# Designing a nanobody against YoeB

The target is the mRNA interferase YoeB from the Parcubacteria group.

Target sequence: MRIFFTSRFERSFKGLVSQLQQLARMKIDLFRESPFHPTLHTHKLSNSELWAFSVDNKNRVIFRFQKDGEALLINIGDHSIYRKIA

Starting nanobody, numbered sequentially along the chain: QVQLVESGGGSVQAGGSLRLSCAASGKTSSIYTMGWFRQAPGKEREGVAALDTGDGSTYYADSVKGRFTVSLDNAKNTVYLQMNSLKPEDTALYYCAASPYRPANYLSDIFYQYWGQGTQVTVSA

This is the structural model for those sequences.
Amino acid sequence: MRIFFTSRFERSFKGLVSQLQQLARMKIDLFRESPFHPTLHTHKLSNSELWAFSVDNKNRVIFRFQKDGEALLINIGDHSIYRKIA
Amino acid sequence: QVQLVESGGGSVQAGGSLRLSCAASGKTSSIYTMGWFRQAPGKEREGVAALDTGDGSTYYADSVKGRFTVSLDNAKNTVYLQMNSLKPEDTALYYCAASPYRPANYLSDIFYQYWGQGTQVTVSA
């Protein structure tokens, strides 16, 4: 799967503490290889074309699928990022 | 794994030209983006030029636009940086880098996973 980043995703990633950045890199690489791997808990968000997968218990990546097996990563962080999906 | 080896650095006078090479080996089919970065002593590393291997798009820092050209030779798995009209402020250690991702900012280093050892470029007045 090909992974695209938004500017918002990159800014949010830069704001994470380094330990969380390292974990997020591992999860993003796993997502690239196996987007529905059980440890990611990948799921569609209600009433939306958006999806999420887990970085840890508190932190998620918000993304959408695009054409040709591509995914666009939109935001990363705790549950407050759901309020920023507009 | 991907390995990157830079070459072509050296010393030139201002106004001169150099061509840097970056040979990629290993699992090169996983590379989606190639970039050139530089770091001068006492400064942060900065993006110089990048190439998207999927669609051939190129990206340049404002400080090098019109002077530097990035290109790819697929047959040799080699990325080049042609540097023309060199200035003393171009003096730096130049790194080749590669990413399996398509970034929003191709000149930001945060998602480049593979890095070369660097090649020195020195431009004297």

None of these binders has been made or tested, so every structure and outcome is a prediction.

## 1. Mutant P103->N

Assuming the binder acquires P103->N, its complex with the target is predicted to be far less stable. This CDR3 proline only grazes target F5 and E10, yet the mutant has no reliable pose. Proline restricts the backbone, so its job may be to hold the loop in shape. The starting design remains the reference, our best so far.

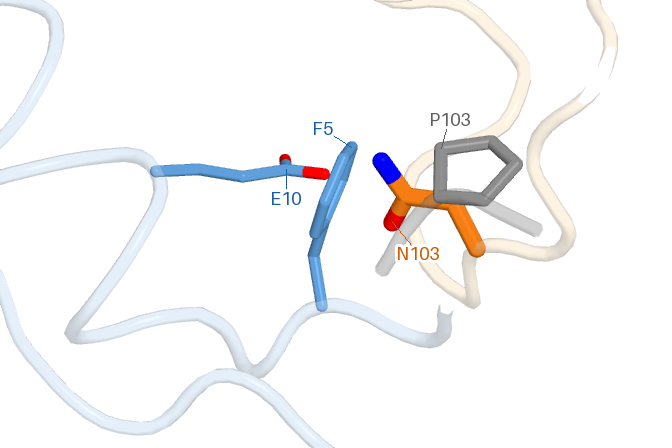
P103->N overlaid on the earlier pose near target F5 and E10, with the old side chain gray, the new one orange and target residues blue. Here and below, any dashes link polar atoms that lie close in one sampled model; some don't hold up in repeat predictions, and the text doesn't count them.

## 2. Mutant A104->V/S108->T

The predicted effect of A104->V/S108->T on binding is a large reduction. In the reference, A104 rests on target T6 and hydrogen-bonds through its backbone to target E10, while S108 brushes target K14. The mutant finds no convincing placement. Both new side chains branch near the backbone, which may crowd CDR3, though either could be responsible.

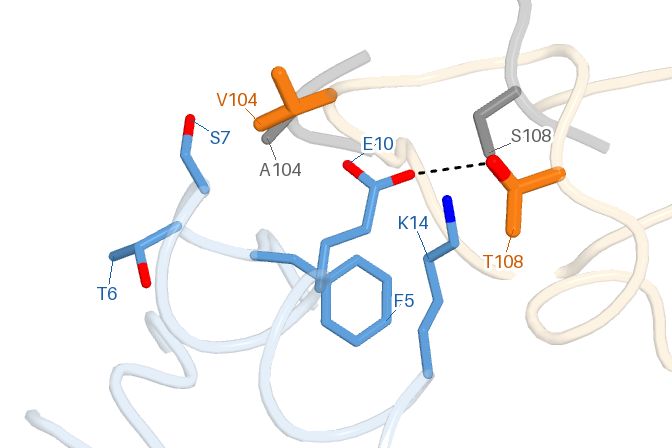
A104->V/S108->T with target F5, T6, S7, E10 and K14.

## 3. Mutant R102->S/I110->D

For R102->S/I110->D, the takeaway is that predicted binding improves. S102 keeps the backbone pairing with the target strand at I3 and F5 and adds a hydrogen bond to target R2. D110 forms a salt bridge with target K14, where isoleucine only packed. Elsewhere, binder D52 gains a salt bridge with target R2, and binder Y101 a hydrogen bond to the backbone of target D29.

Removing a positive charge and adding a negative one plausibly suits these basic neighbors. Both mutations enter the reference.

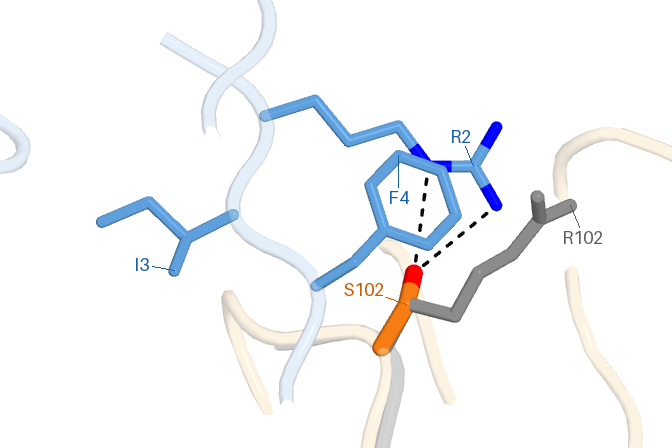
R102->S beside target R2, I3 and F4.

## 4. Mutant D52->Y/N105->D

With D52->Y/N105->D, the modelled complex is much less stable. In CDR2, Y52 hydrogen-bonds to target R2 and lies against R2 and F4, but gives up the salt bridge. D105 keeps its backbone bond to target E10 while bringing a negative charge near that glutamate. Either change could be costly, and neither is kept.

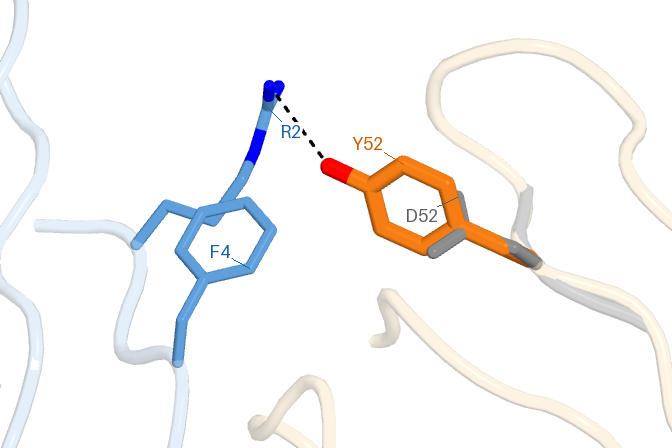
D52->Y beside target R2 and F4.

## 5. Mutant Y101->W/S108->Q

Judged against the reference, Y101->W/S108->Q reduces predicted binding. Tryptophan still covers target I3, F5 and I28, but trades R32 for R25 and loses tyrosine's hydrogen bond to target D29. Q108 makes only glancing contact, and binder F111 loses touch with target F9. The extra bulk may unsettle the loop.

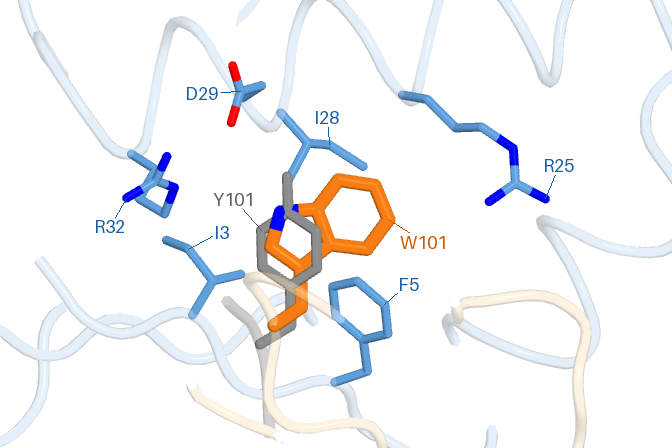
Y101->W among target I3, F5, R25, I28, D29 and R32.

## 6. Mutant D110->L/F111->L

After D110->L/F111->L, predicted binding holds roughly steady. L110 replaces the salt bridge with packing against target E10, F13 and K14, and retains the backbone bond to target R25. L111 still reaches target F5 but no longer F9 or F13. New packing may offset the losses, and the reference stays as it is.

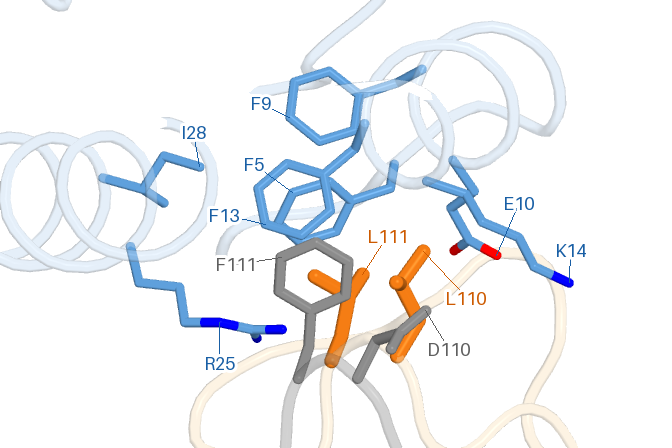
D110->L/F111->L near target F5, F9, F13, K14 and R25.

## 7. Mutant S30->G/Y106->F

If the binder takes on S30->G/Y106->F, the complex is expected to be more stable. S30 in CDR1 only skims target R32, and neither G30 nor either ring at CDR3 position 106 makes lasting contact. Binder D110 gains packing against target F13, but the contacts do little to explain the improvement. Both mutations are carried forward.

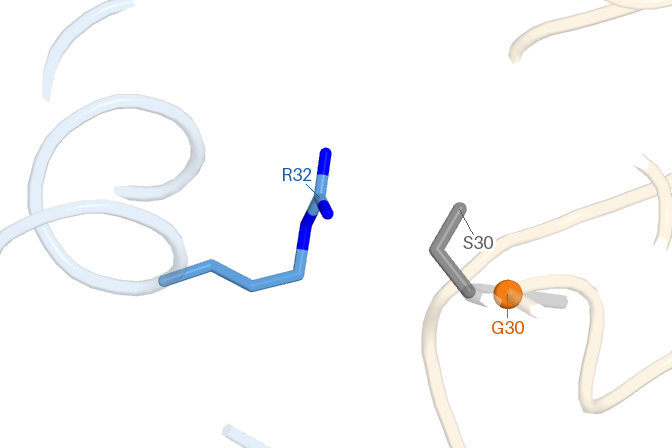
S30->G near target R32.

## 8. Mutant S108->R

The computed effect of S108->R on binding is a steep drop. Where serine lightly touches target K14, arginine puts a positive charge beside that lysine. Binder Y101 loses its bond to target D29, and binder D110 its packing on target F13. Both repulsion and bulk are plausible causes.

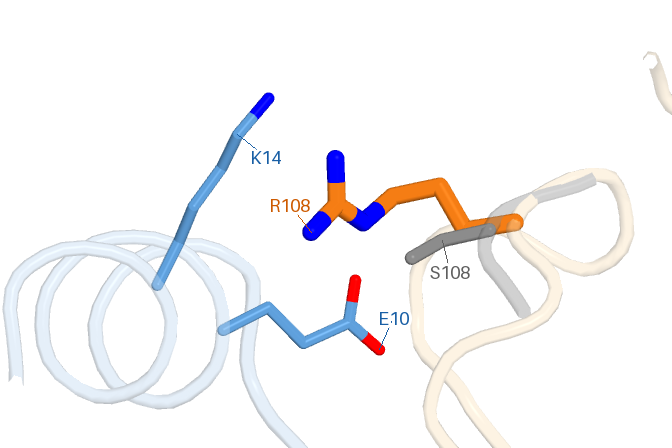
S108->R beside target E10 and K14.

## 9. Mutant G54->R

The verdict on G54->R is that predicted binding improves. Glycine at this CDR2 position has no stable contact, whereas arginine lies against target R2. Despite their like charges, arginines can stack, and binder D52 may help balance the charge. The added contact probably explains the gain, and R54 joins the reference.

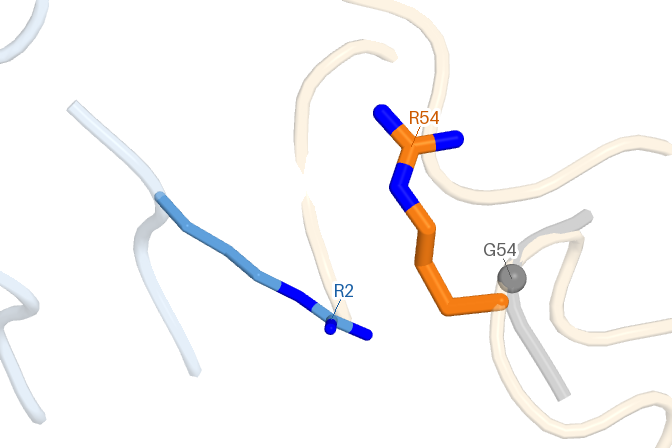
G54->R beside target R2.

## 10. Mutant D110->E

Given D110->E, the complex is predicted to be less stable. In the current reference, D110 forms salt bridges with target K14 and R25. Glutamate keeps the R25 bridge but loses K14, and binder F111 slips off target I28. The charge is unchanged, so the longer side chain seems to place it less well.

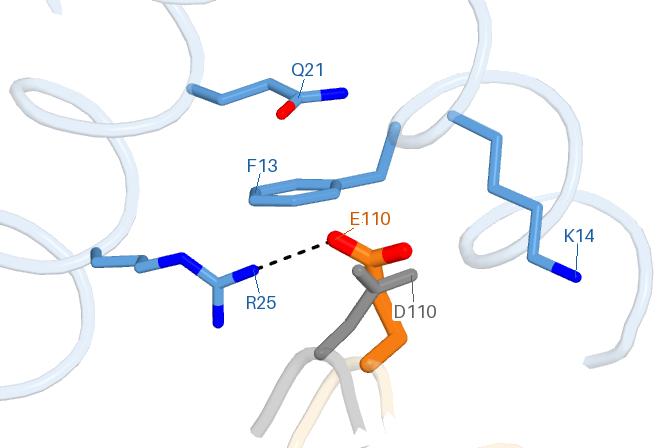
D110->E among target F13, K14, Q21 and R25.

## 11. Mutant S108->Q

On its own, S108->Q sharply reduces predicted binding. Glutamine grazes target E10 instead of K14, the binder shifts, and its D110 loses both the salt bridge and the backbone bond to target R25. Since neutral glutamine fails as arginine does, size looks like the shared problem. This mutation may also have contributed to the loss in mutant 5.

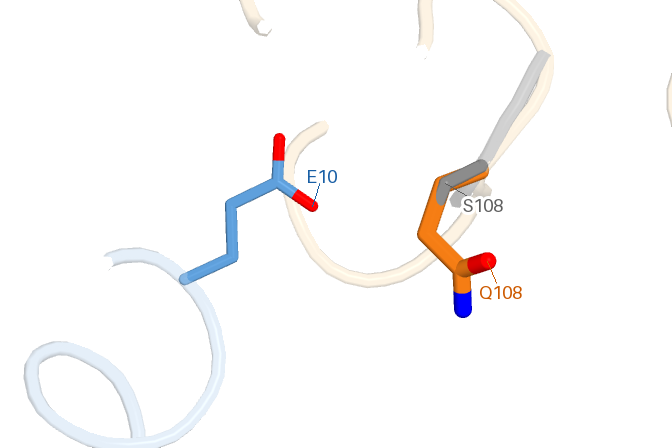
S108->Q near target E10, with the old binder overlaid on the new pose.

## 12. Mutant S102->R/D110->W

For S102->R/D110->W, predicted binding deteriorates badly. Restoring arginine preserves the strand pairing but removes the hydrogen bond to target R2, and binder D52 loses its salt bridge to the same residue. W110 spreads over target F13, K14 and Q21 but cannot form salt bridges. Much of the polar network gained in mutant 3 is undone.

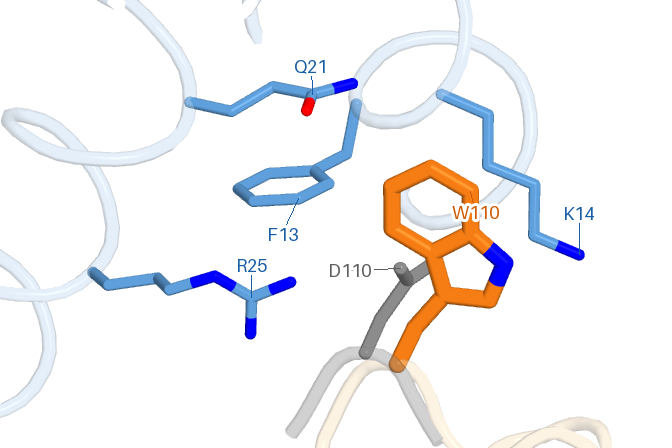
D110->W among target F13, K14, Q21 and R25.

## 13. Mutant Y101->F/A104->N

Should the binder acquire Y101->F/A104->N, the modelled complex becomes far less stable. F101 keeps the packing but lacks the hydroxyl to bond with the backbone of target D29. N104 adds a hydrogen bond to target S7, yet binder S102 loses its backbone pairing with target F5, and binder D110 its salt bridge to target R25. One or both mutations may pull CDR3 out of line.

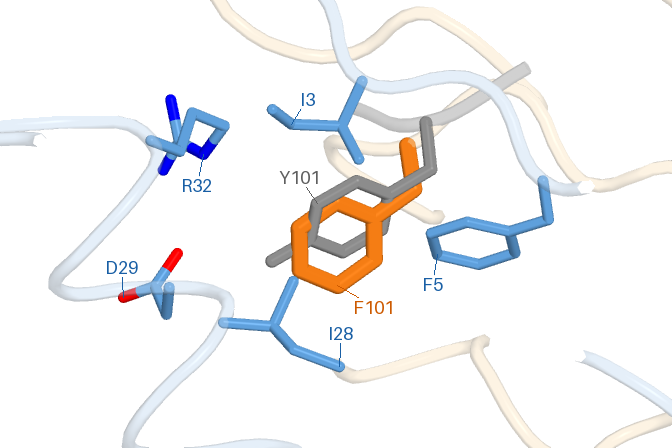
Y101->F among target I3, F5, I28, D29 and R32.

## 14. Mutant R54->Y/P100->Y

The expected effect of R54->Y/P100->Y on binding is a reduction. Each tyrosine inherits its predecessor's partner, target R2 for position 54 and target R32 for position 100. Further along CDR3, however, D110 loses its packing on target F13 and its salt bridge to target R25. Replacing proline may alter the loop, though the change at 54 could matter too.

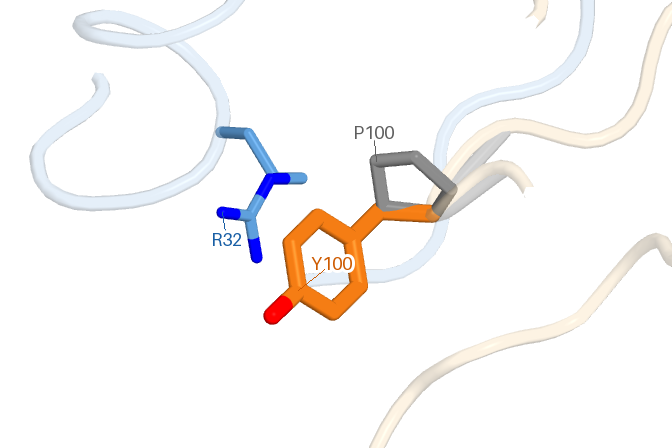
P100->Y beside target R32.

## 15. Mutant Y101->D/A104->K

With Y101->D/A104->K, predicted binding weakens. D101 gains a salt bridge to target R32 but gives up packing on target I28 and the hydrogen bond to D29. K104 merely repeats alanine's contacts. A small acid is probably a poor substitute for a ring on this largely hydrophobic patch, although lysine may share the blame.

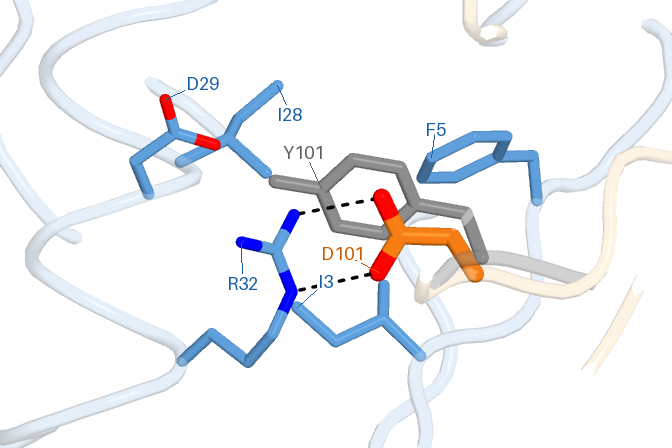
Y101->D among target I3, F5, I28, D29 and R32.

## 16. Mutant Q113->I

Assuming Q113->I is introduced, the complex is predicted to be about as stable as before. Isoleucine in this CDR3 position drops glutamine's hydrogen bond to target D29, and binder Y101 loses its bond there too. These bonds seem to contribute little here, suggesting that Y101 matters more for its fit. The reference keeps Q113.

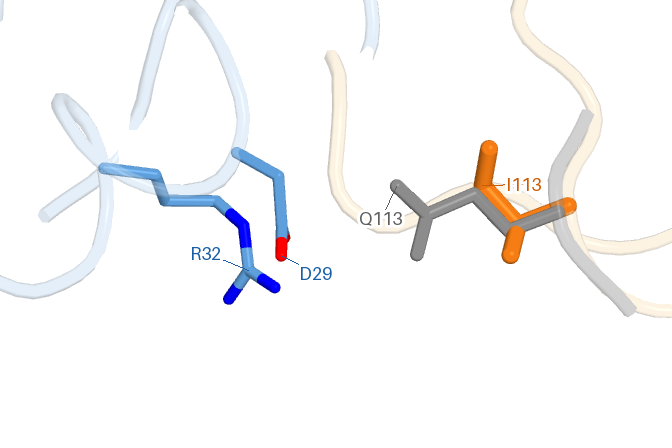
Q113->I near target D29 and R32.

## 17. Mutant Y32->F/D110->P

The takeaway for Y32->F/D110->P is that predicted binding declines. Binder F32 in CDR1 rests on target R2 just as tyrosine does. P110 retains the backbone bond to target R25 and touches K14, but loses the salt bridges and the packing on target F13. That points toward the proline, though the pair is not tested separately.

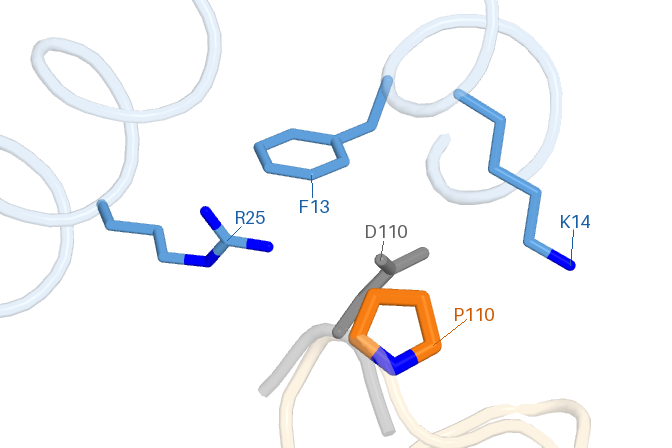
D110->P among target F13, K14 and R25.

## 18. What the predictions favor

The best design is mutant 9, which carries S30->G/G54->R/R102->S/Y106->F/I110->D. It has a confidently modelled interface and is predicted to bind far better than the starting nanobody.

Final sequence: QVQLVESGGGSVQAGGSLRLSCAASGKTSGIYTMGWFRQAPGKEREGVAALDTRDGSTYYADSVKGRFTVSLDNAKNTVYLQMNSLKPEDTALYYCAASPYSPANFLSDDFYQYWGQGTQVTVSA

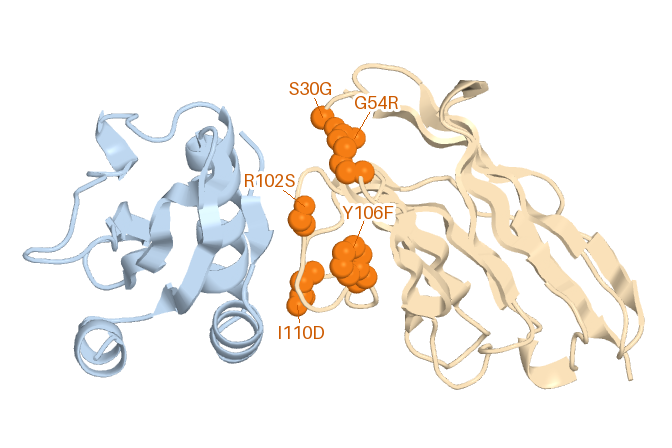
The final complex, with the target pale blue, the binder pale orange and side chains that differ from the start as orange spheres.

The predictions favor a CDR3 that pairs its backbone with the target strand at I3 and F5, using a small polar serine at binder position 102. Around that pairing, tyrosine at 101 covers target I3, F5, I28 and R32, while phenylalanine at 111 meets target F5, F9 and F13. Every mutant replacing Y101 fares worse, though each also carries another mutation.

The target's basic residues shape the rest. Target R2 is best served by binder D52, R54 and S102, with Y32 alongside. Target K14 and R25 suit a short acid at binder position 110, although leucines at 110 and 111 together do about as well. Binder Q113 appears replaceable.

The clearest things to avoid are losing binder P103, enlarging S108 and lengthening D110 to glutamate. Paired mutations also argue, less firmly, for keeping P100 and a small A104. On this target, even a residue that makes almost no contact may be needed to keep the binding loop in place.